# Reading a minibinder interface, mutation by mutation

The target is a NUDIX domain-containing protein from Eubacteriales, possibly one domain of a longer chain.

Target sequence: MKNNDVSINTVHGIFTYRAAALIINDDKLLVARHKNNPCYYAVGGAVKINETSEEAVVREVLEETGASMEIDRLVFVQERFFKYSGENHHEIVFFYFMKYRTDVNILENSYTDQGENETLHWLPISNLKQFNIVPDFLKYNLAGNLNDVKHIITKE

Starting binder, 65 residues: MKFDEKDEEEFERAIRAYYEAAKARGVKVDEEDLIKALLNRARAYAKKGEEEKLKELIEQVKREQ

Predicted starting complex, target first:
Amino acid sequence: MKNNDVSINTVHGIFTYRAAALIINDDKLLVARHKNNPCYYAVGGAVKINETSEEAVVREVLEETGASMEIDRLVFVQERFFKYSGENHHEIVFFYFMKYRTDVNILENSYTDQGENETLHWLPISNLKQFNIVPDFLKYNLAGNLNDVKHIITKE
Amino acid sequence: MKFDEKDEEEFERAIRAYYEAAKARGVKVDEEDLIKALLNRARAYAKKGEEEKLKELIEQVKREQ
Repeated sequence: MKNNDVSINTVHGIFTYRAAALIINDDKLLVARHKNNPCYYAVGGAVKINETSEEAVVREVLEETGASMEIDRLVFVQERFFKYSGENHHEIVFFYFMKYRTDVNILENSYTDQGENETLHWLPISNLKQFNIVPDFLKYNLAGNLNDVKHIITKE
Repeated sequence: MKFDEKDEEEFERAIRAYYEAAKARGVKVDEEDLIKALLNRARAYAKKGEEEKLKELIEQVKREQ
């Protein structure tokens, strides 16, 4: 079994532990979009068993963008509750600002490790609320003082 | 656009070197997962004729060595 993600199916729903990267360059946020979904989301994925969320976010960035980036800092911890395809989902998501490197050139509409099915996009931070970004709090919480970790609970 | 079996073999060798450099810096990633991720992307670019993006991907991987 090659799937060692911390994702647990139960009769009451699905729990997933995720790490997400907030990558900012030239006042734009890097997001991904799957061709079959109307929404944008941060680069990231499930944390694996025996992996820290810091290790996970670095790995996911490398796999999805091809770039190895260092972590700047943890900025959000989200408890997220939503329904999808008839299932209750319960997620815990750690959000890290990453240090963008000057020798990395992630192009608009480039592919992730999923190829043409998932593309990368740069969205202006000054206008995030004009985009269908999930989780919704990212539209409003990237401005201001992010020196302290913020705990965010969303029920959708 | 051309990205034949010899191009894939050359790129895979570059990815393995990239993996070793990442591992030396302390990045934890499965070598075969990284190869699959970068080759799948390269193949997708070649299929869609995305020459600039394919070249940038290859150059990025080679720069990490």

The site has a helical part, including the target's Glu55, Val58, Arg59, Leu62 and Glu63, and a loop part, including its Gly66 to Ser68 and a stretch from Arg101 to Glu116. The binder has three helices. Helix 1 and the following loop lie mainly against the target's helical part, helix 2 reaches across to the target's Tyr111, and helix 3 runs along the loops.

All structures and binding effects here are computed, not measured, and may be mistaken. Each round mutates the template, meaning the best design so far, and is judged against it. Mutations always refer to the binder.

## Round 1: Ala37Glu

Ala37Glu is predicted to be a large step back from the template. Ala37, in helix 2, rests against the target's Glu63. Glutamate instead sits against the target's Asp113, bringing negative charges together, and the binder's Leu34 loses the target's Leu62. New contacts from the binder's Glu64 to the target's Ala67 and Ser68 do not compensate. A longer, acidic side chain probably fits poorly between acidic neighbours.

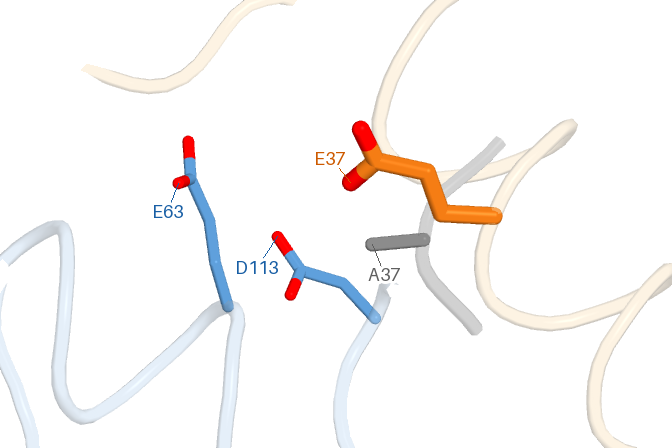
Ala37Glu beside the target's Glu63 and Asp113, with the old side chain in gray, the new one in orange and target residues in blue. Each close-up shows one of several predicted models, with close polar atoms joined by dashes; the text counts only contacts that most of the models share.

## Round 2: Gln60Phe

Relative to the template, Gln60Phe is predicted to bind better. Gln60, in helix 3, hydrogen-bonds to the backbone of the target's Gly66. Phenylalanine gives up that bond and lays its ring against the target's Ala67 and Val104. Covering these nonpolar side chains is plausibly worth more than a hydrogen bond that water could also supply. Elsewhere, the binder's Lys47 gains a salt bridge to the target's Glu116, while its Glu56 leaves the target's Leu107. Phe60 joins the template.

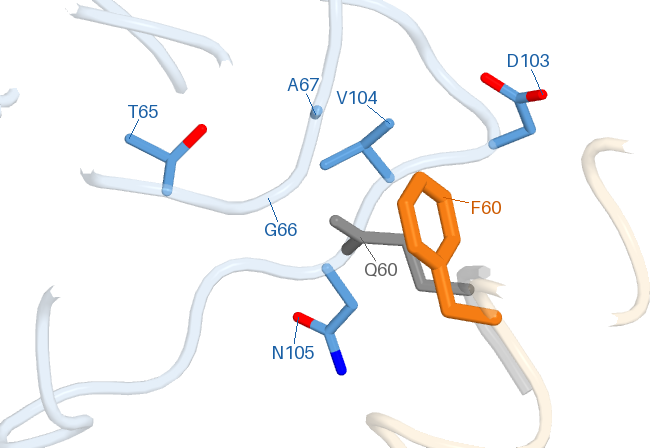
Gln60Phe with the target's Gly66, Ala67 and Val104.

## Round 3: Leu34Met

In the Leu34Met variant, predicted recognition of the target is poorer. Both side chains reach from helix 2 to the target's Leu62, but with methionine the binder's Tyr18 and Val29 lose their hold on that residue. The Lys47 salt bridge also goes. Branched leucine may organize this hydrophobic cluster better than flexible methionine does.

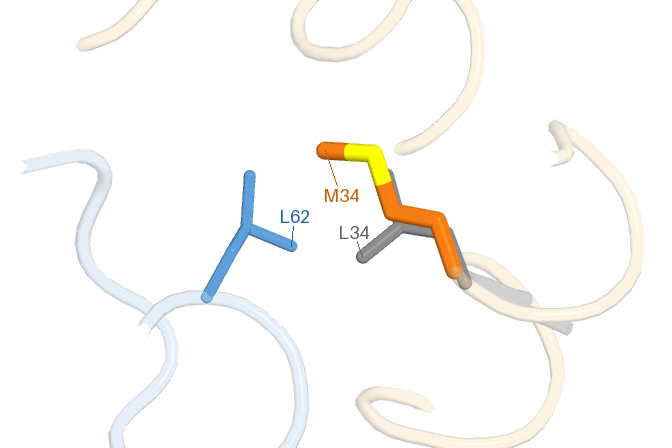
Leu34Met with the target's Leu62.

## Round 4: Leu38Val

For Leu38Val, the computed verdict is strongly unfavorable. Leu38, in helix 2, only grazes the target's Gly66. Valine makes no lasting contact, and the binder's Arg41 no longer leans on the target's Thr112. These changes seem small for such a penalty. Valine is shorter and less suited to helices, so it may weaken the structure supporting Arg41.

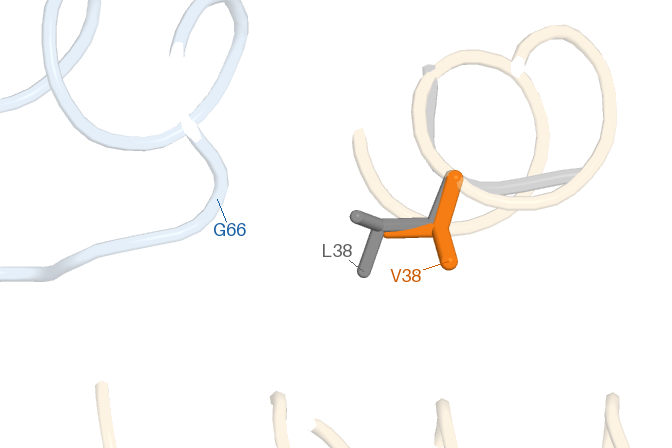
Leu38Val with the target's Gly66.

## Round 5: Arg25Tyr, Val27Trp, Arg41Met, Tyr45Trp

The prediction places Arg25Tyr, Val27Trp, Arg41Met and Tyr45Trp together far below the template. The variant has no reliably modelled placement, so we can only consider what is replaced. The binder's Arg25 hydrogen-bonds to the target's Ser68, and its Val27 touches the target's Val58. In helix 2, Arg41 bonds to the target's backbone at Glu63, Glu64 and Tyr111, while Tyr45 contacts both Tyr111 and its backbone. Methionine cannot reproduce arginine's bonding, and the tryptophans add bulk, but no single mutation can be blamed.

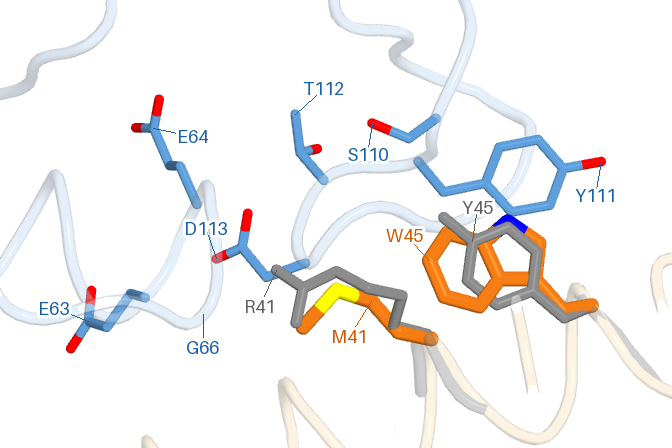
Arg41Met and Tyr45Trp, laid onto the template's pose, near the target's Glu63, Glu64, Tyr111 and Thr112.

## Round 6: Asp33Ser, Lys36Arg, Asn40Thr, Arg41Trp

Asp33Ser, Lys36Arg, Asn40Thr and Arg41Trp, all in helix 2, amount to a large predicted regression. Again the binder's position is uncertain. In the template, Asp33 lies near the like-charged Glu63 of the target, Lys36 has no stable partner, and Asn40 bonds to the backbone of the target's Asp113. This round and the previous one both remove Arg41, which suggests that its backbone hydrogen bonds matter, although neither tests it alone.

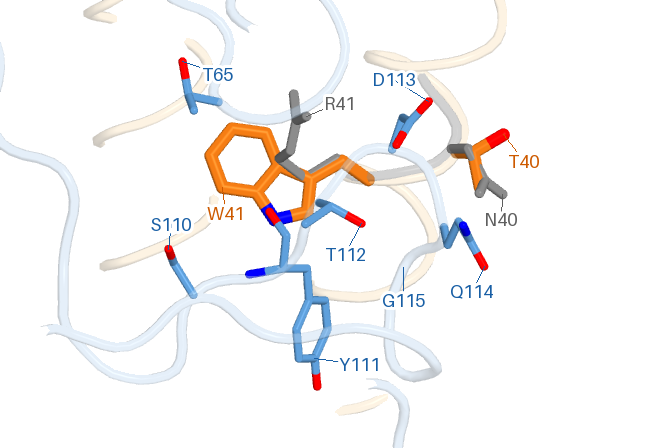
Arg41Trp and Asn40Thr, laid onto the template's pose, near the target's Tyr111, Thr112 and Asp113.

## Round 7: Val29Glu

Compared with the template, Val29Glu is expected to bind worse. Val29, in the loop after helix 1, nestles against the target's Arg59 and Leu62. You might expect glutamate to pair with that arginine, but it keeps Leu62, loses Arg59 and approaches the target's Glu63. Charge repulsion probably contributes to the loss.

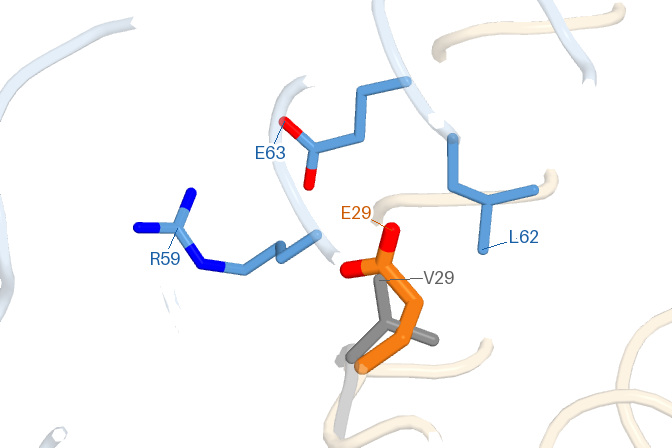
Val29Glu with the target's Arg59, Leu62 and Glu63.

## Round 8: Glu64Asn

With Glu64Asn, predicted recognition is essentially intact. The binder's Glu64, at the end of helix 3, forms a salt bridge with the target's Arg101 but also sits near its Asp103. Neutral asparagine keeps a hydrogen bond to Arg101. The lost attraction and the relieved repulsion may roughly cancel. The template keeps glutamate.

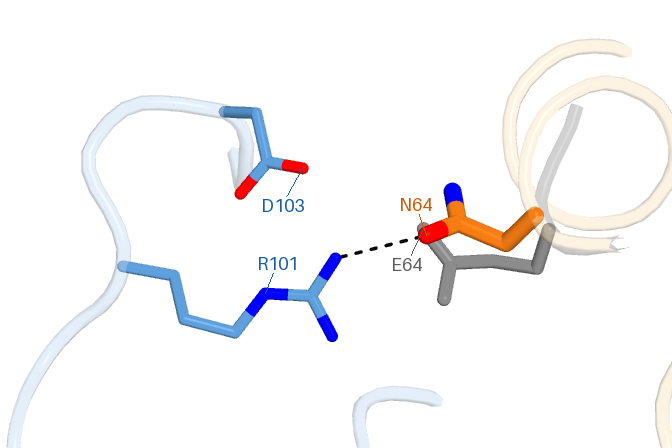
Glu64Asn with the target's Arg101 and Asp103.

## Round 9: Phe60His

The predicted effect of Phe60His is unfavorable. Histidine bonds to the backbone of the target's Gly66, as glutamine did, and gives up the target's Ala67 and Val104. The binder's Val29 also slips off the target's Leu62. A ring alone seems insufficient here: histidine is smaller and more polar than phenylalanine.

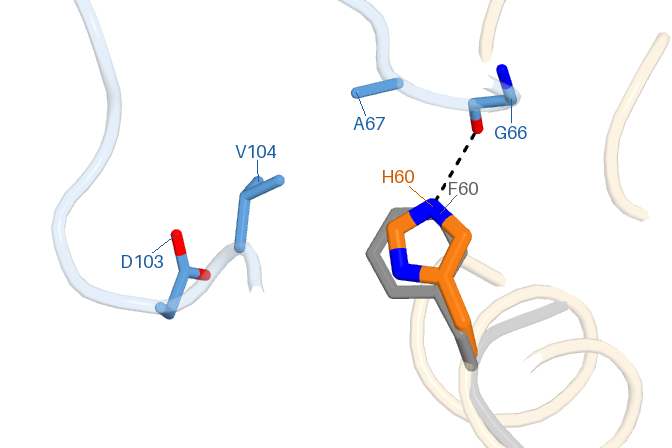
Phe60His with the target's Gly66, Ala67 and Val104.

## Round 10: Leu57His

Modelling puts Leu57His above the template. Neither side chain at this helix 3 position makes lasting contact with the target. The one addition is between the binder's Ala37 and the target's Asp113. The helices may settle a little differently, but the contacts do not really explain the gain. His57 is carried forward.

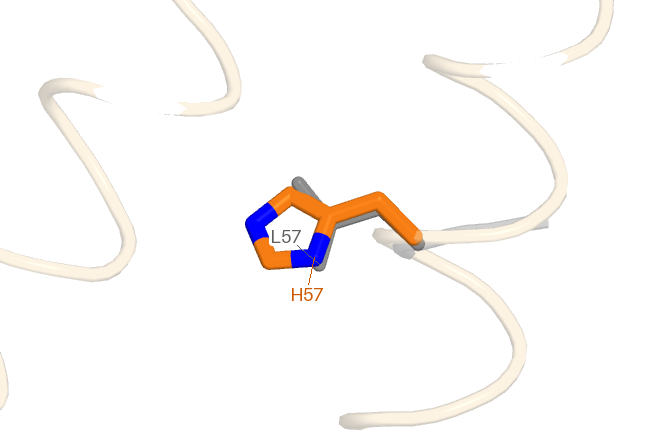
Leu57His, with no target residue close enough to be drawn.

## Round 11: Ala22Leu, Ala44Leu, Lys48Arg, Phe60Gln

Ala22Leu, Ala44Leu, Lys48Arg and Phe60Gln together are a large predicted setback. Several contacts look attractive. Leu22, in helix 1, newly reaches the target's Leu62. In helix 2, Leu44 adds the target's Glu116 to alanine's partners, Tyr111 and Gly115, while Arg48 turns lysine's contacts into a hydrogen bond with Tyr111 and a salt bridge with Glu116.

However, Gln60 only skims the loop around the target's Val104, and the binder's Val27 and Val29 lose the target's Val58 and Arg59. Removing Phe60 probably contributes, given round 2, and the larger side chains may displace the binder. New contacts need not mean a better fit.

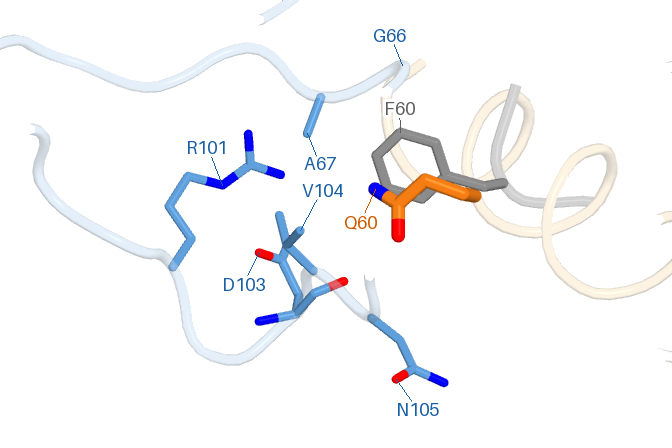
Phe60Gln with the target's Ala67, Arg101, Asp103, Val104 and Asn105.

## Round 12: Phe60Lys

Relative to the template, Phe60Lys is predicted to bind worse. Lysine hydrogen-bonds to the backbone of the target's Thr65 and leaves Ala67 and Val104 behind. Glutamine, histidine and lysine can each find a backbone partner from this position, yet all fall short of phenylalanine, which points to nonpolar contact as the useful feature.

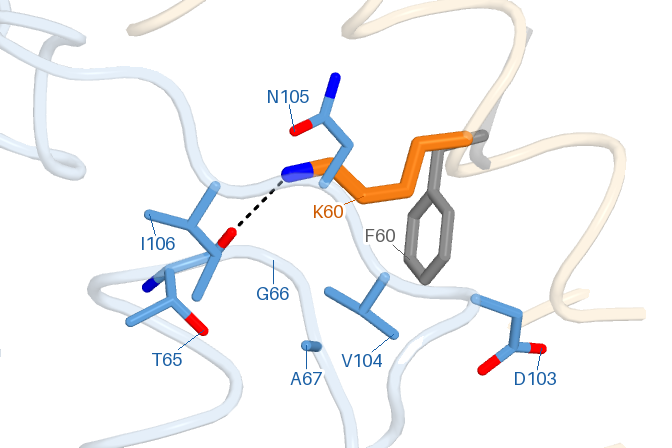
Phe60Lys with the target's Thr65, Ala67 and Val104.

## Round 13: Ala44Arg

In the Ala44Arg variant, computed recognition is far poorer. Ala44 tucks helix 2 against the target's Tyr111 and Gly115. With arginine, no dependable bound arrangement emerges, despite the target's acidic Asp113 and Glu116 nearby. The likeliest reading is a lack of room, since a residue facing glycine can sit very close to the target's backbone.

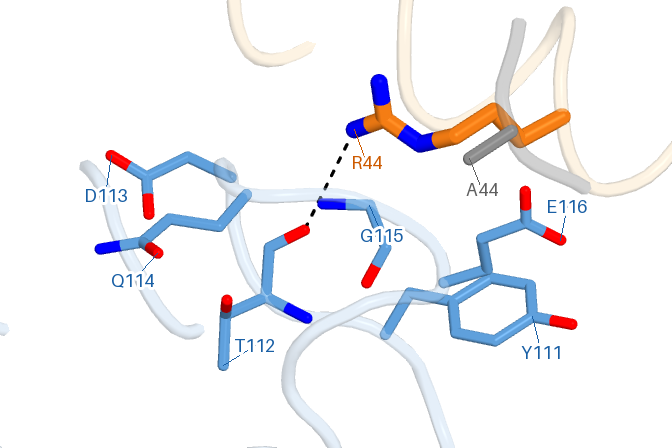
Ala44Arg with the target's Tyr111, Asp113, Gly115 and Glu116.

## Round 14: Leu39Met

The predicted effect of Leu39Met is neutral. Neither side chain at this helix 2 position holds a contact with the target. The same swap was costly at position 34, so tolerance appears to depend on location as much as on chemical similarity. The template is unchanged.

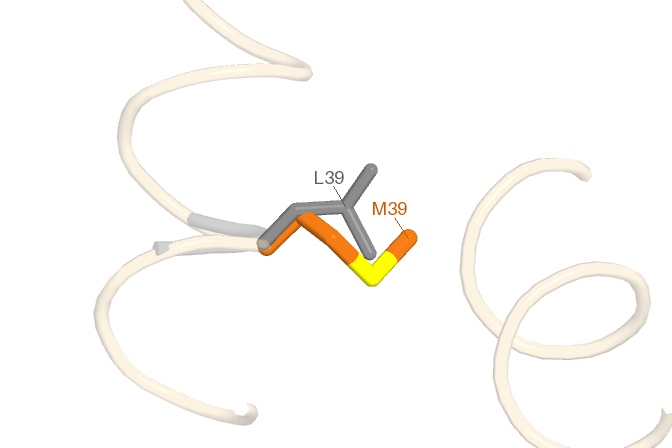
Leu39Met, with no target residue close enough to be drawn.

## Round 15: Lys28Glu

The prediction ranks Lys28Glu below the template. From the binder's loop, Lys28 forms a salt bridge with the target's Glu55 and a hydrogen bond to the backbone of its Asn50. Glutamate loses both and puts a negative charge beside Glu55. Turning attraction into repulsion is the natural explanation.

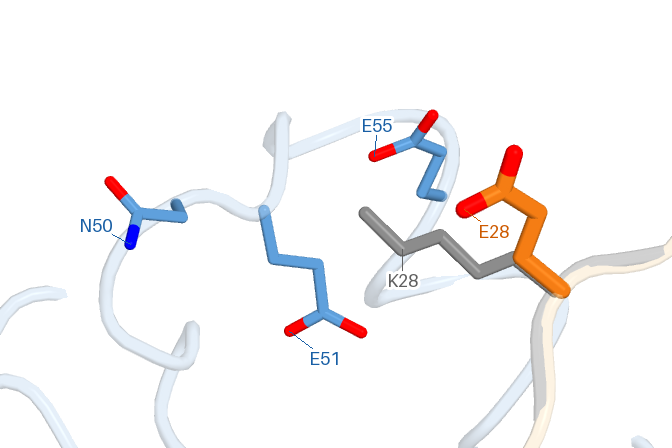
Lys28Glu with the target's Asn50 and Glu55.

## Round 16: Ala17Gly, Leu39Met, Ala44Gly, Glu64Asn

Ala17Gly, Leu39Met, Ala44Gly and Glu64Asn together are a predicted improvement. Positions 17, in helix 1, and 39 stay clear of the target. Gly44 only brushes the target's Tyr111, Gly115 and Glu116, and the binder's Lys47 now rests against Glu116. Asn64 again replaces the salt bridge to the target's Arg101 with a hydrogen bond.

Leu39Met and Glu64Asn were each neutral alone, which draws attention to the glycines. Gly44 may let helix 2 approach more closely, but neither glycine is tested separately. All four mutations enter the template.

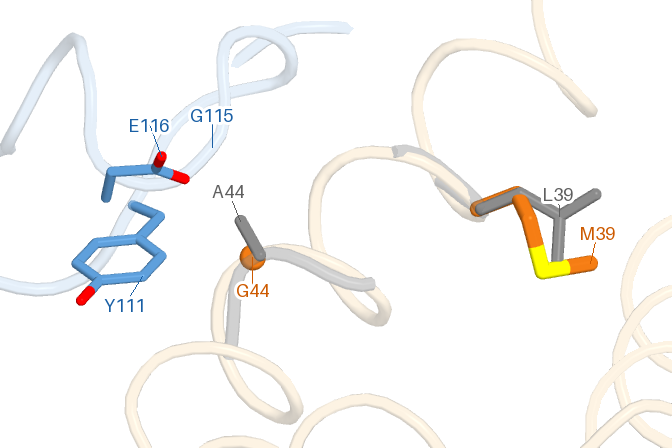
Ala44Gly and Leu39Met, with the target's Tyr111, Gly115 and Glu116.

## Round 17: Ile15Val, Gly17Ala, His57Leu, Asn64Glu

Against the template, the combination of Ile15Val, Gly17Ala, His57Leu and Asn64Glu is expected to bind worse. Positions 15 and 17 in helix 1 and 57 in helix 3 make no lasting target contact before or after. Glu64 regains its salt bridge to the target's Arg101, along with its uneasy closeness to Asp103. The binder's Lys48 gains a salt bridge to the target's Glu116 but loses Tyr111. Undoing round 10 may contribute, though the contacts do not identify a cause.

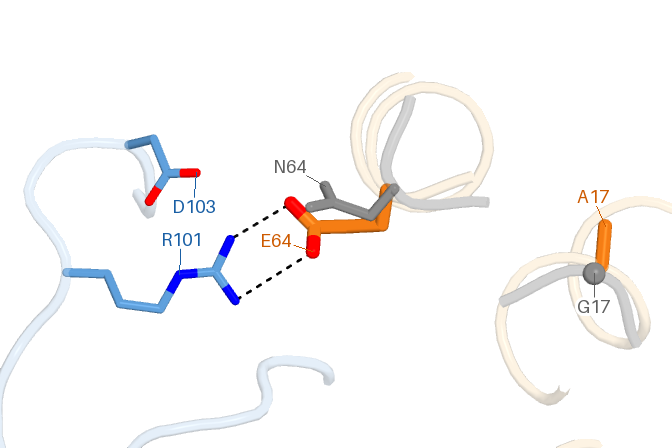
Asn64Glu and Gly17Ala, with the target's Arg101 and Asp103.

## The resulting design

The best design overall comes from round 16 and carries Ala17Gly, Leu39Met, Ala44Gly, Leu57His, Gln60Phe and Glu64Asn. It is predicted to bind far better than the starting design, and its interface is modelled with confidence.

Final binder: MKFDEKDEEEFERAIRGYYEAAKARGVKVDEEDLIKALMNRARGYAKKGEEEKLKEHIEFVKRNQ

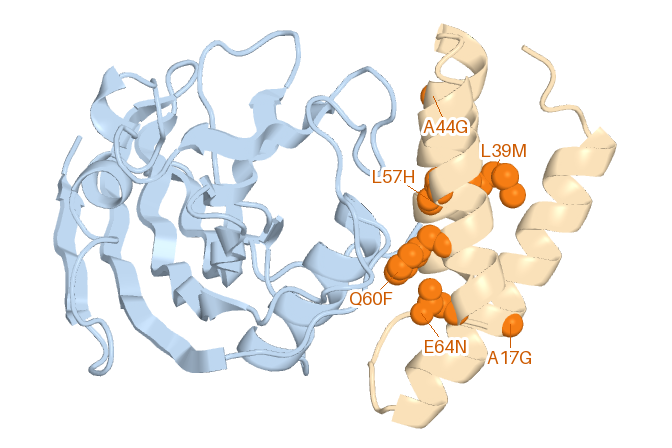
The whole final complex, with the target in pale blue, the binder in pale orange and the side chains that differ from the start as orange spheres.

## What this target wants from a binder

The predictions favor nonpolar contact in two places: the binder's Phe60 against the target's Ala67 and Val104, and its Tyr18, Val27, Val29 and Leu34 along the target's Val58, Arg59 and Leu62. Polar residues at 60 and methionine at 34 fare worse.

In helix 2, they favor retaining Arg41 and Tyr45, which grip the target's Tyr111 and bond to its backbone, although these were changed only in combinations. Position 44 appears to need a small residue, alanine or glycine. Leucine is preferred to valine at 38, and histidine to leucine at 57, though neither engages the target much.

Positive charge suits the binder's position 28, facing the target's Glu55, and the best design also sets Lys47 and Lys48 against the target's Glu116. Position 64 accepts either asparagine or glutamate opposite the target's Arg101. The predictions argue against glutamate at binder positions 28, 29 and 37, where it meets the target's own acids, and against bulk at 44, even with an opposite charge within reach.